Mutating a minibinder against ribosomal RNA large subunit methyltransferase H

The target is ribosomal RNA large subunit methyltransferase H from Bacillota, or possibly one domain of it, with this sequence: MFHITVLAVGRLKEKYLTEGAAEYLKRLSAYAKISVVEVEDGSLPENPAAAGGEKVKEKEGERLLGRLRPGTFLIALDVRGKMHSSEEMAEILNRLALSGRSDITFAIGGALGLSEKVLERAAMRLSFSRMTFPHQLVRLILLEQLYRWFKIARGEPYHY

The starting design is a minibinder of 84 residues: MSYFELYAELFKRGRKKNPKKIVELVEFAVDQTAGFGFSEEDFEELMEAMAKFFKKEYNLSDEEVDLIVELALALRRDRQAQRQ

The two are predicted to dock like this:
Amino acid sequence: MFHITVLAVGRLKEKYLTEGAAEYLKRLSAYAKISVVEVEDGSLPENPAAAGGEKVKEKEGERLLGRLRPGTFLIALDVRGKMHSSEEMAEILNRLALSGRSDITFAIGGALGLSEKVLERAAMRLSFSRMTFPHQLVRLILLEQLYRWFKIARGEPYHY
Amino acid sequence: MSYFELYAELFKRGRKKNPKKIVELVEFAVDQTAGFGFSEEDFEELMEAMAKFFKKEYNLSDEEVDLIVELALALRRDRQAQRQ
Repeated sequence: MFHITVLAVGRLKEKYLTEGAAEYLKRLSAYAKISVVEVEDGSLPENPAAAGGEKVKEKEGERLLGRLRPGTFLIALDVRGKMHSSEEMAEILNRLALSGRSDITFAIGGALGLSEKVLERAAMRLSFSRMTFPHQLVRLILLEQLYRWFKIARGEPYHY
Repeated sequence: MSYFELYAELFKRGRKKNPKKIVELVEFAVDQTAGFGFSEEDFEELMEAMAKFFKKEYNLSDEEVDLIVELALALRRDRQAQRQ
């Protein structure tokens, strides 16, 4: 049985986003013990490119790292990570389970992205697109993709 | 206005930024949200939030932001029609 944690900075701010996420969490419960863990976002500085922005990322990163279960396989969502097809990700999940690594955490940064410490801790860096998207949308994309990967891994037709 | 007409309008604007990136971004967002069953109103709200994010991230004009939302709505309608 997979134990999957979606570990994210901040919360979904709109009802339709939380309802959309909840629908996919319900579907995913057939395949895994899945949970969403949210840590507090940092206050964005007036100039995010300055040292204040790096400090915000570091604080958010500390909060993320503090919520990791021991021995979890950490996958960092990062625009500079490796892009994989849905079939490749389904294969990766199967291989992890066969090697006894069924405790998996997907980390999603805040508005400024993930700190270097989180990226260094990650066993894998995953990208959905070379273009940067709002982090709340990235969370929704991840949930839909997880459902798709499990459907592929089980040879089941994907249903909307 | 149709997706093709909106795409042509974006291209005619003569912007220095490659309109192909904007279209790819819209296509990705529409495709990745297709499974959530959003109403058109909720989807429009999401695309508006996305377009504001992209305005800052990619230094877009207000006209490009408006076209992104219109493109996303038109594309979603087209893809829904093709499934039927």

The site has a helical part and a loop part. The target's helices supply Tyr16, Tyr24, Leu137, Leu140, Ile141 and Gln145, while a loop presents the stretch from Phe128 to Pro134. In the starting model, the binder's second helix lays Leu25, Phe28, Gln32 and Phe36 across this largely hydrophobic surface. Its third helix runs from target Tyr16 and Glu14 to the target loop around Phe133.

Every structure and outcome here is computed, with effects judged from the predicted interface and nothing measured in a lab. Each variant is made from the current lead, the best design so far, and compared with it.

Here is what A34E+F38I does to the starting design: it sharply lowers predicted affinity. Binder Phe38, in the loop between the second and third helices, rests against target Tyr16 and Leu140, whereas binder Ala34 only grazes target Tyr160. The variant has no reliable pose from which to read new contacts. Isoleucine may cover the hydrophobic patch less well than a ring, but the new charge at position 34 could also be responsible.

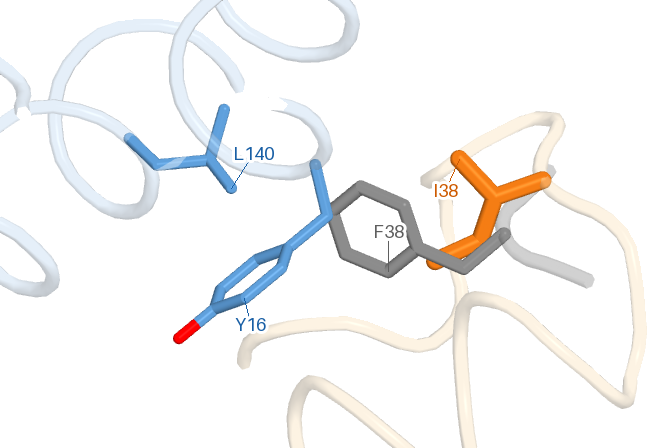
F38I beside target Tyr16 and Leu140, with the old side chain in gray, the new one in orange and target residues in blue. These views use one predicted model apiece and draw its polar contacts as dashes; the text goes by what most predictions agree on, which may be fewer bonds.

Carrying F28V+Q32N, the binder is predicted to interact far more weakly than the current lead. On its second helix, Phe28 contacts target Phe128, Ser129, Phe133 and Ile141, while binder Gln32 touches target Ile141 and hydrogen-bonds to Gln145. Both replacements are shorter, and the model cannot place the variant with confidence. Valine plausibly leaves a gap where the ring bridged the target's loop and helix, though the two mutations cannot be separated.

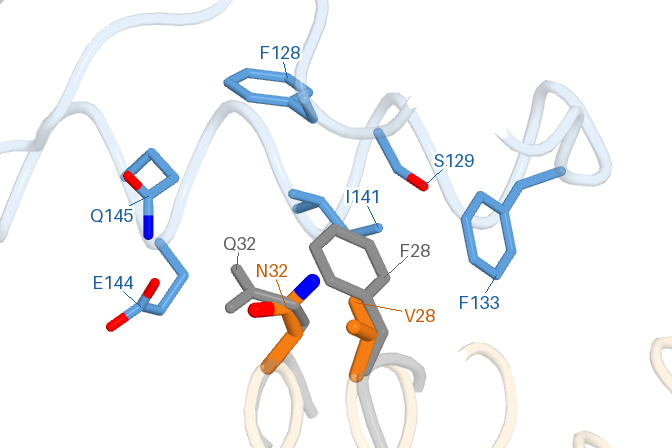
F28V+Q32N laid onto the earlier design's pose, with target Phe128, Ser129, Phe133, Ile141 and Gln145.

If the binder undergoes F28N+A34V, its complex is expected to form much less readily. Asparagine puts a small polar amide where binder Phe28 met hydrophobic side chains, and valine, which suits helices less well than alanine, replaces a residue at the edge of the interface. No dependable pose emerges. Losing the ring is the likelier cause, but again it is not tested alone.

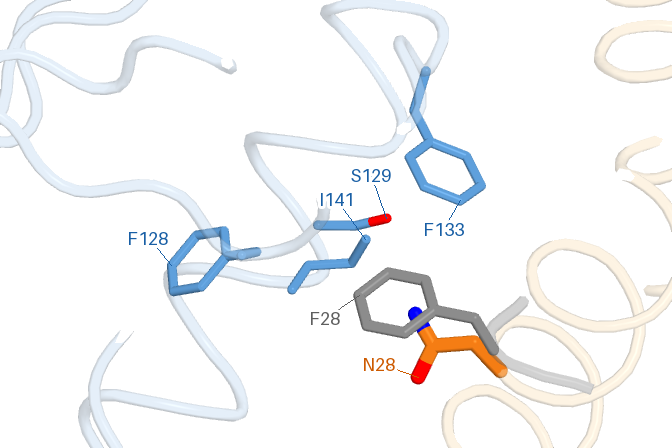
F28N superimposed on the earlier design's pose, among target Phe128, Ser129, Phe133 and Ile141.

Applied to this binder, F38I+F53M is predicted to be highly detrimental to binding. The pair removes the binder's ring beside target Tyr16 and Leu140, along with the third-helix ring that lies against target Thr132, Phe133 and Pro134. The resulting arrangement is uncertain. Since both replacements are hydrophobic, shape probably matters at one or both positions.

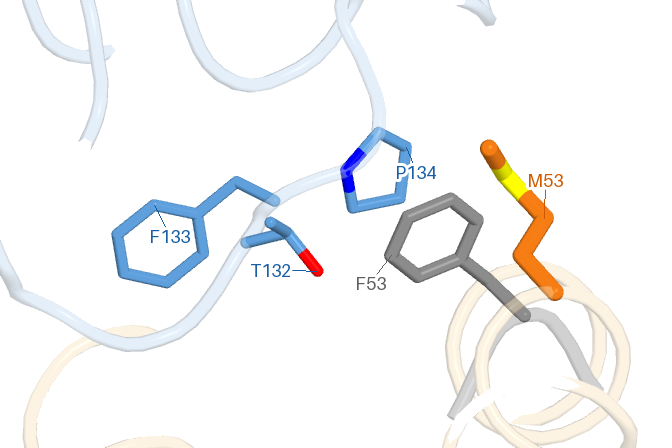
F53M next to target Thr132, Phe133 and Pro134.

The mutation E57Y greatly lowers predicted affinity. Binder Glu57, on the third helix, makes only glancing contact with target Thr132, yet with tyrosine there the model finds no convincing complex. So marginal a contact does not explain the size of the loss.

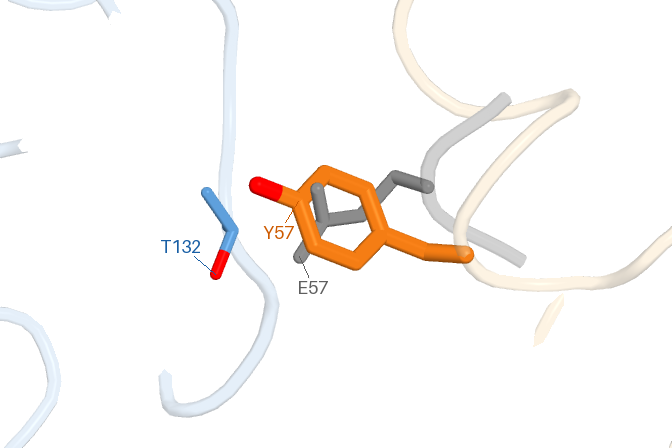
E57Y laid onto the earlier design's pose, near target Thr132.

With L25W+Y58T, the modelled interaction is weaker than that of the current lead. Binder Leu25 sits against target Met131 and Phe133, and binder Tyr58 touches the same methionine while hydrogen-bonding to the backbone of target Thr132. The variant's pose is too uncertain to interpret. Tryptophan may crowd the target loop, or threonine may be too short to reach it.

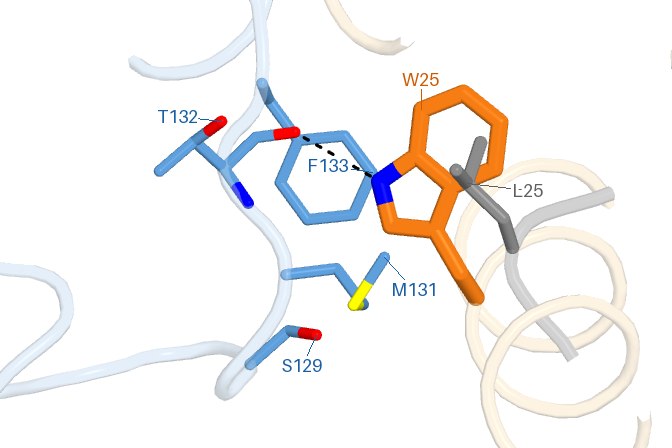
L25W beside target Ser129, Met131, Thr132 and Phe133.

After D42N, the complex is expected to form more readily. Binder Asp42, early in the third helix, lies against target Tyr16. Asparagine keeps that contact and adds a hydrogen bond to the tyrosine through its own backbone. Binder Leu46 also reaches target Leu17, and binder Glu45 no longer sits close to target Glu14 or packs against Tyr16, while binder Phe28 loses touch with target Ser129. Removing a negative charge from a region that faces a target glutamate may ease repulsion. This variant becomes the current lead.

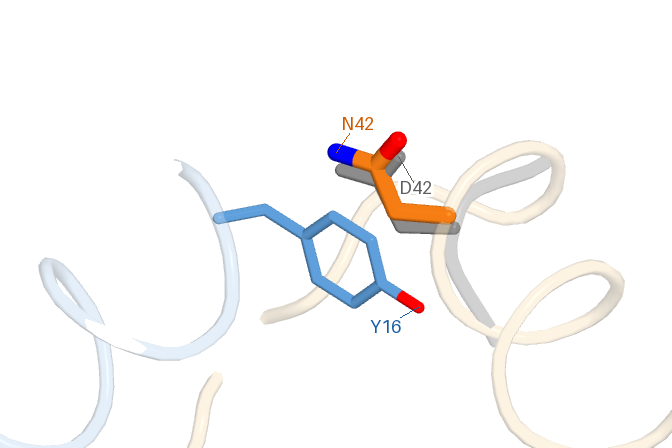
D42N next to target Tyr16.

Adding Q32S+E45R is predicted to benefit binding. Binder Glu45 only brushed target Tyr16, but Arg45 forms a salt bridge with target Glu14. Binder Ser32 stays against target Ile141 while giving up the hydrogen bond to Gln145. Elsewhere, binder Ala34 settles against target Tyr160 and binder Leu46 leaves target Leu17. Pairing opposite charges is an appealing explanation, although the smaller residue at position 32 may contribute. Both mutations are carried forward.

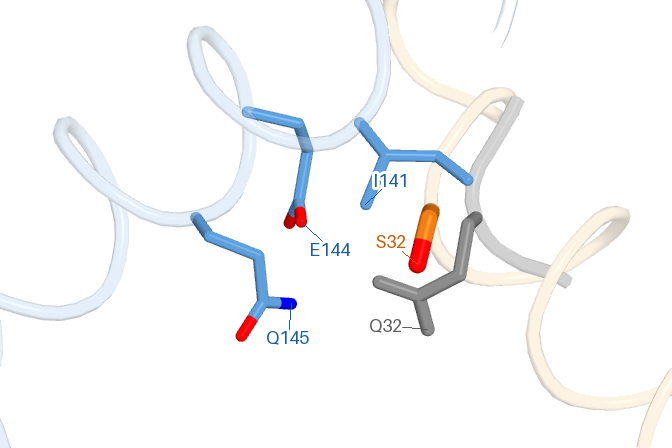
Q32S with target Ile141, Glu144 and Gln145.

Here is what F28Y+N42M does: it cuts predicted affinity severely. In the current lead, binder Phe28 is surrounded by target Phe128, Phe133, Ile141 and Gln145, and binder Asn42 lies against target Tyr16. The variant cannot be docked with confidence. Tyrosine adds only a hydroxyl, which can be costly to bury without a partner, but the longer, nonpolar methionine could be at fault too.

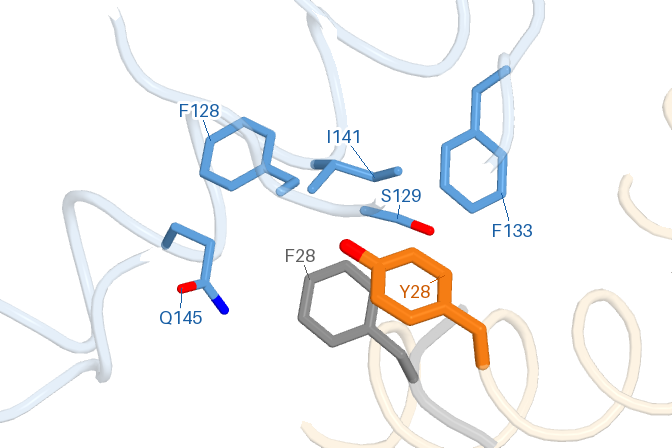
F28Y among target Phe128, Ser129, Phe133, Ile141 and Gln145.

Carrying F28H+Y58L, the binder forms a far weaker predicted interaction than the current lead. Histidine offers a smaller, more polar ring to the pocket around binder Phe28, and leucine replaces the binder tyrosine that leans on target Met131. There is no trustworthy pose to inspect. Every replacement of Phe28 so far has fared badly, which suggests a need for phenylalanine, even though each came with another mutation.

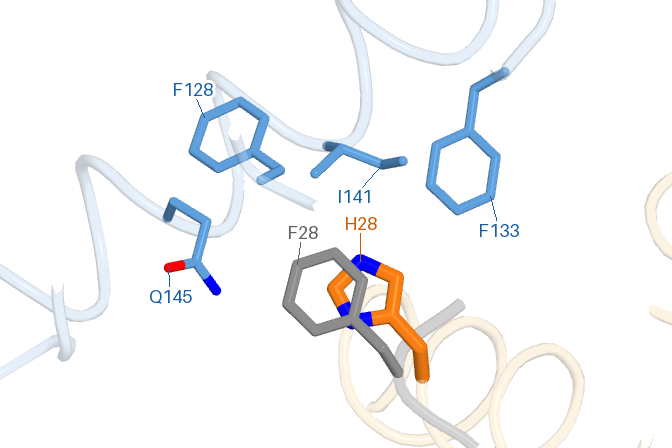
F28H facing target Phe128, Phe133, Ile141 and Gln145.

If the binder undergoes S32N+R83E, the complex is predicted to form far less readily. Binder Asn32 keeps the contact with target Ile141 and regains a hydrogen bond to Gln145. On the binder's fourth helix, Arg83 touched target Tyr160, whereas Glu83 touches target His159. The whole pose shifts, and binder Phe36 loses target Tyr24 and Glu144 as binder Phe28 picks up target Ser129 and Met131. Either mutation could drive the movement, and the added hydrogen bond evidently does not compensate.

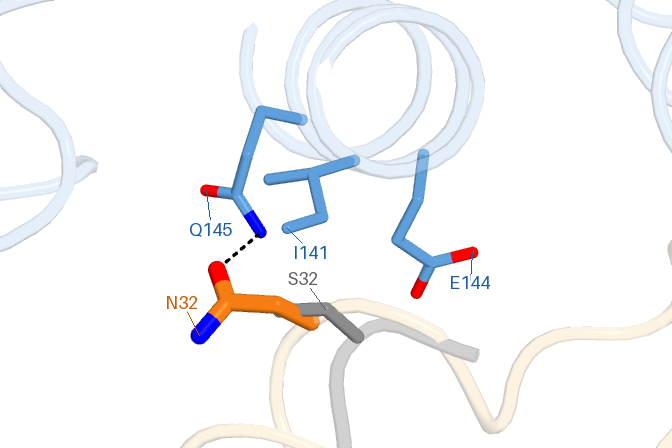
S32N beside target Ile141, Glu144 and Gln145.

Applied to the current lead, F53H is predicted to be beneficial. Binder Phe53 lay against target Thr132, Phe133 and Pro134. Histidine preserves the packing with the latter two and hydrogen-bonds to both the side chain and the backbone of the threonine. A flat ring with polar nitrogens seems well matched to a stretch of loop that offers both nonpolar surface and hydrogen-bonding partners. His53 is kept.

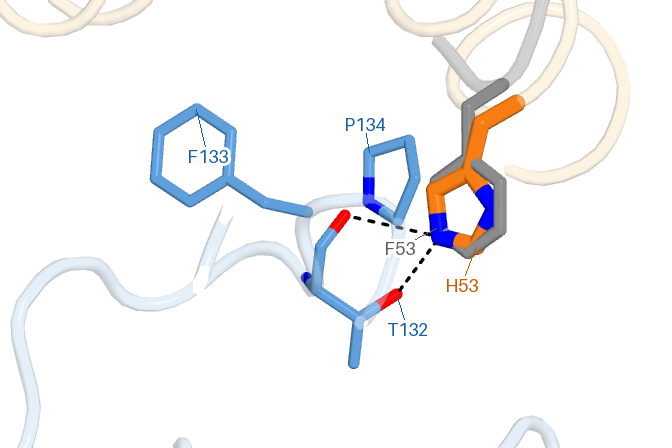
F53H against target Thr132, Phe133 and Pro134.

The neighboring mutation F54W steeply lowers computed affinity. Binder Phe54 contacts target Met131 and Phe133, and tryptophan trades that packing for a hydrogen bond to the backbone of target Thr132. The binder changes position, so that its Phe28 leaves target Phe128, Ile141 and Gln145 for Ser129 and Met131. The larger ring apparently cannot fit in this design without displacing a central contact.

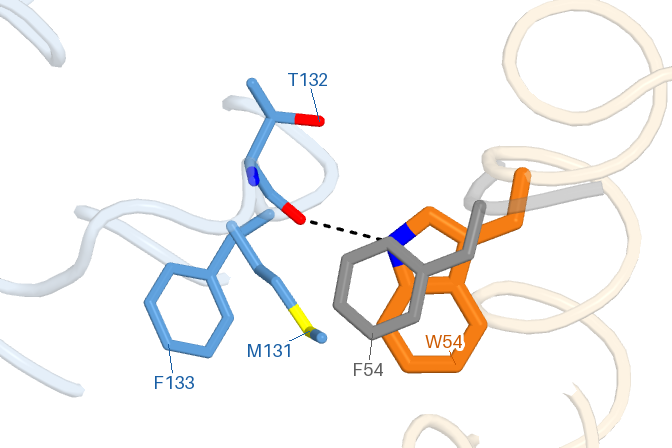
F54W with target Met131, Thr132 and Phe133.

With K21Y, the predicted interaction roughly matches that of the current lead. At this stage neither lysine nor tyrosine at this second-helix position holds a consistent contact with the target, which may be why the exchange matters little. A contact between binder Glu57 and target Met131 disappears at no evident cost. The lead retains Lys21.

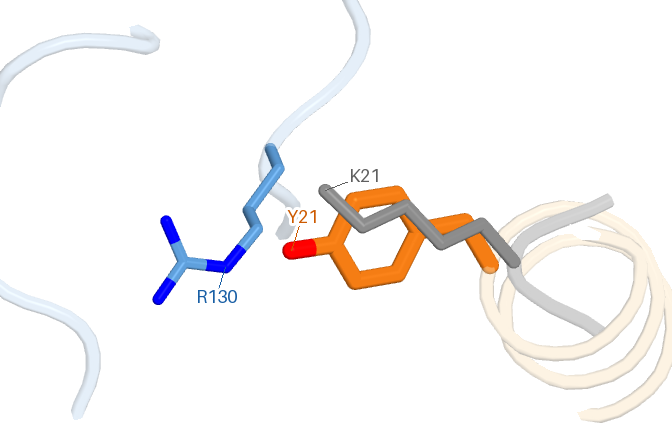
K21Y near target Arg130.

After M1L+L25G, the complex is expected to form more readily. Binder position 1 has no lasting contact with the target in either form. Binder Leu25 pressed against target Met131, while Gly25 only skims target Ser129, Met131 and Phe133. Other binder residues now engage: Ile22 meets target Met131, Ala29 meets target Phe133, and Tyr58 hydrogen-bonds to the backbone of target Thr132, although binder Glu57 loses target Met131. Glycine usually destabilizes a helix, but here removing a side chain may let the target loop sit closer. Position 25 is the more plausible source of the gain, without being isolated, and both mutations join the lead.

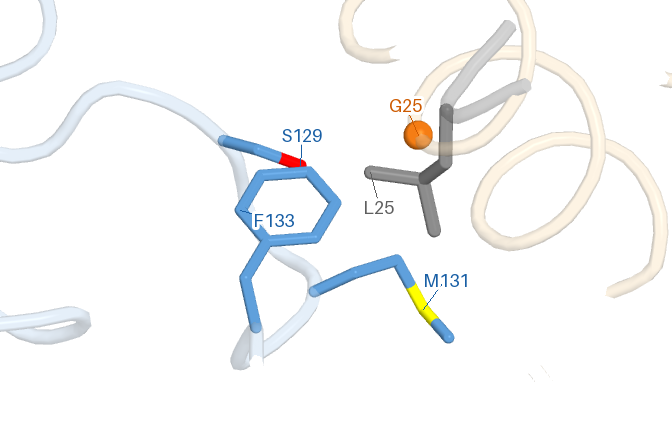
L25G beside target Ser129, Met131 and Phe133.

Applied to this binder, I22V is predicted to be strongly detrimental. Binder Val22 still contacts target Met131, as isoleucine did, but binder Tyr58 loses its hydrogen bond to the side chain of target Thr132. The extra carbon of isoleucine may help hold this region in place, though these modest changes do not fully account for so large a drop.

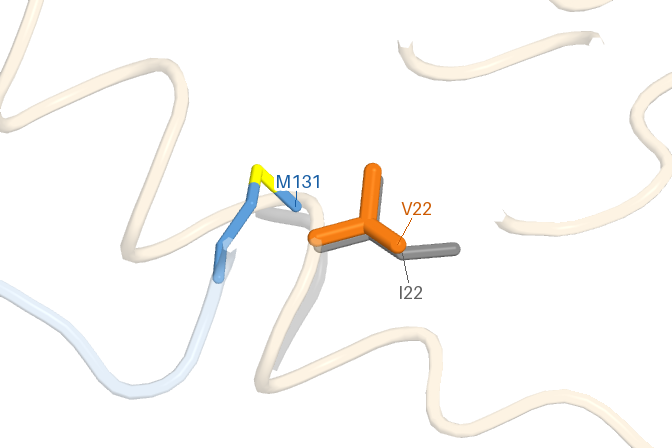
I22V next to target Met131.

Here is what L46F does: it lowers predicted affinity. Binder Leu46, on the third helix, touches target Tyr16 and Leu137 and hydrogen-bonds to that tyrosine through its backbone. Phenylalanine keeps all of this and reaches target Leu17 as well. Farther away, however, binder Ala29 loses target Phe133, binder Ser32 loses target Ile141, and binder His53 loses a hydrogen bond to target Thr132 while binder Glu57 gains one. The extra bulk seems to buy a local contact at the expense of the wider fit.

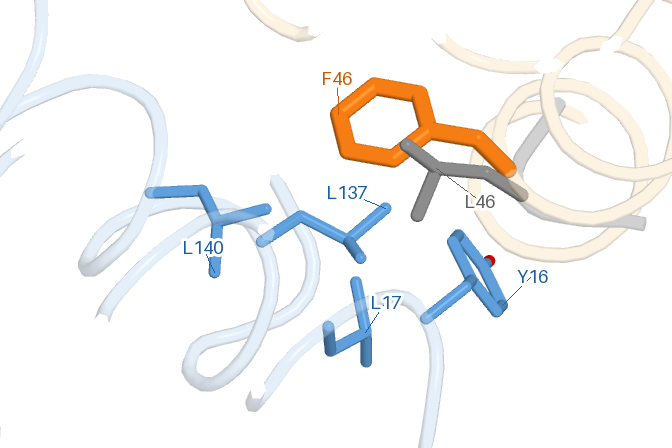
L46F among target Tyr16, Leu17, Leu137 and Leu140.

Carrying F54W, this time on top of M1L+L25G, the binder has a predicted interaction about equal to that of the current lead. Binder Trp54 now keeps the packing against target Met131 and Phe133 while adding the hydrogen bond to the backbone of Thr132, and binder Ala29 loses its contact with target Phe133. Room freed by Gly25 may explain why the same mutation is now tolerated, a reminder that an effect depends on the surrounding sequence. With no clear gain, Phe54 stays.

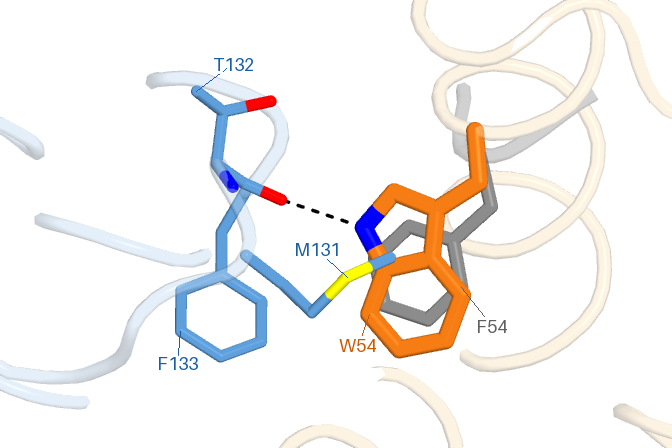
F54W alongside target Met131, Thr132 and Phe133.

The best design overall carries M1L+L25G+Q32S+D42N+E45R+F53H. It is predicted to bind far better than the starting design, and its interface is modelled with confidence. Its sequence is: LSYFELYAELFKRGRKKNPKKIVEGVEFAVDSTAGFGFSEENFERLMEAMAKHFKKEYNLSDEEVDLIVELALALRRDRQAQRQ

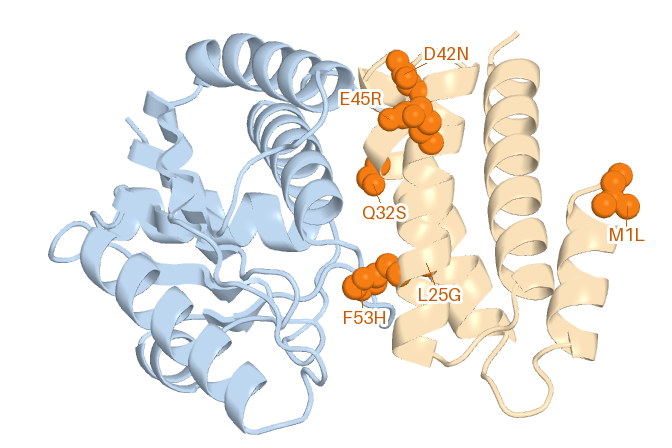
The whole final complex, with the target in pale blue, the binder in pale orange and the side chains that differ from the start as orange spheres.

Against this target, the predictions favor a hydrophobic center with well-matched polar edges. Binder Phe28 fills the pocket between target Phe128, Phe133 and Ile141, and binder Phe38 covers target Tyr16 and Leu140. Both appear to need their rings, though the evidence comes from paired mutations. Binder Phe36 and Met50, which were never varied, extend this surface, together with leucine at position 46 and phenylalanine at 54.

Near target Tyr16 and Glu14, the favored binder has a neutral amide at position 42 and a positive side chain at 45 in place of acids. Along the target loop, the models favor isoleucine at binder position 22, with His53 and Tyr58 hydrogen-bonding to target Thr132. Small residues at binder positions 25 and 32 go with the better predicted fit. The changes to avoid are replacing Phe28 or Phe38, shortening Ile22, putting tyrosine at 57, and adding bulk at 46 or 54 without room for it, since a new local contact can cost packing across the rest of the interface.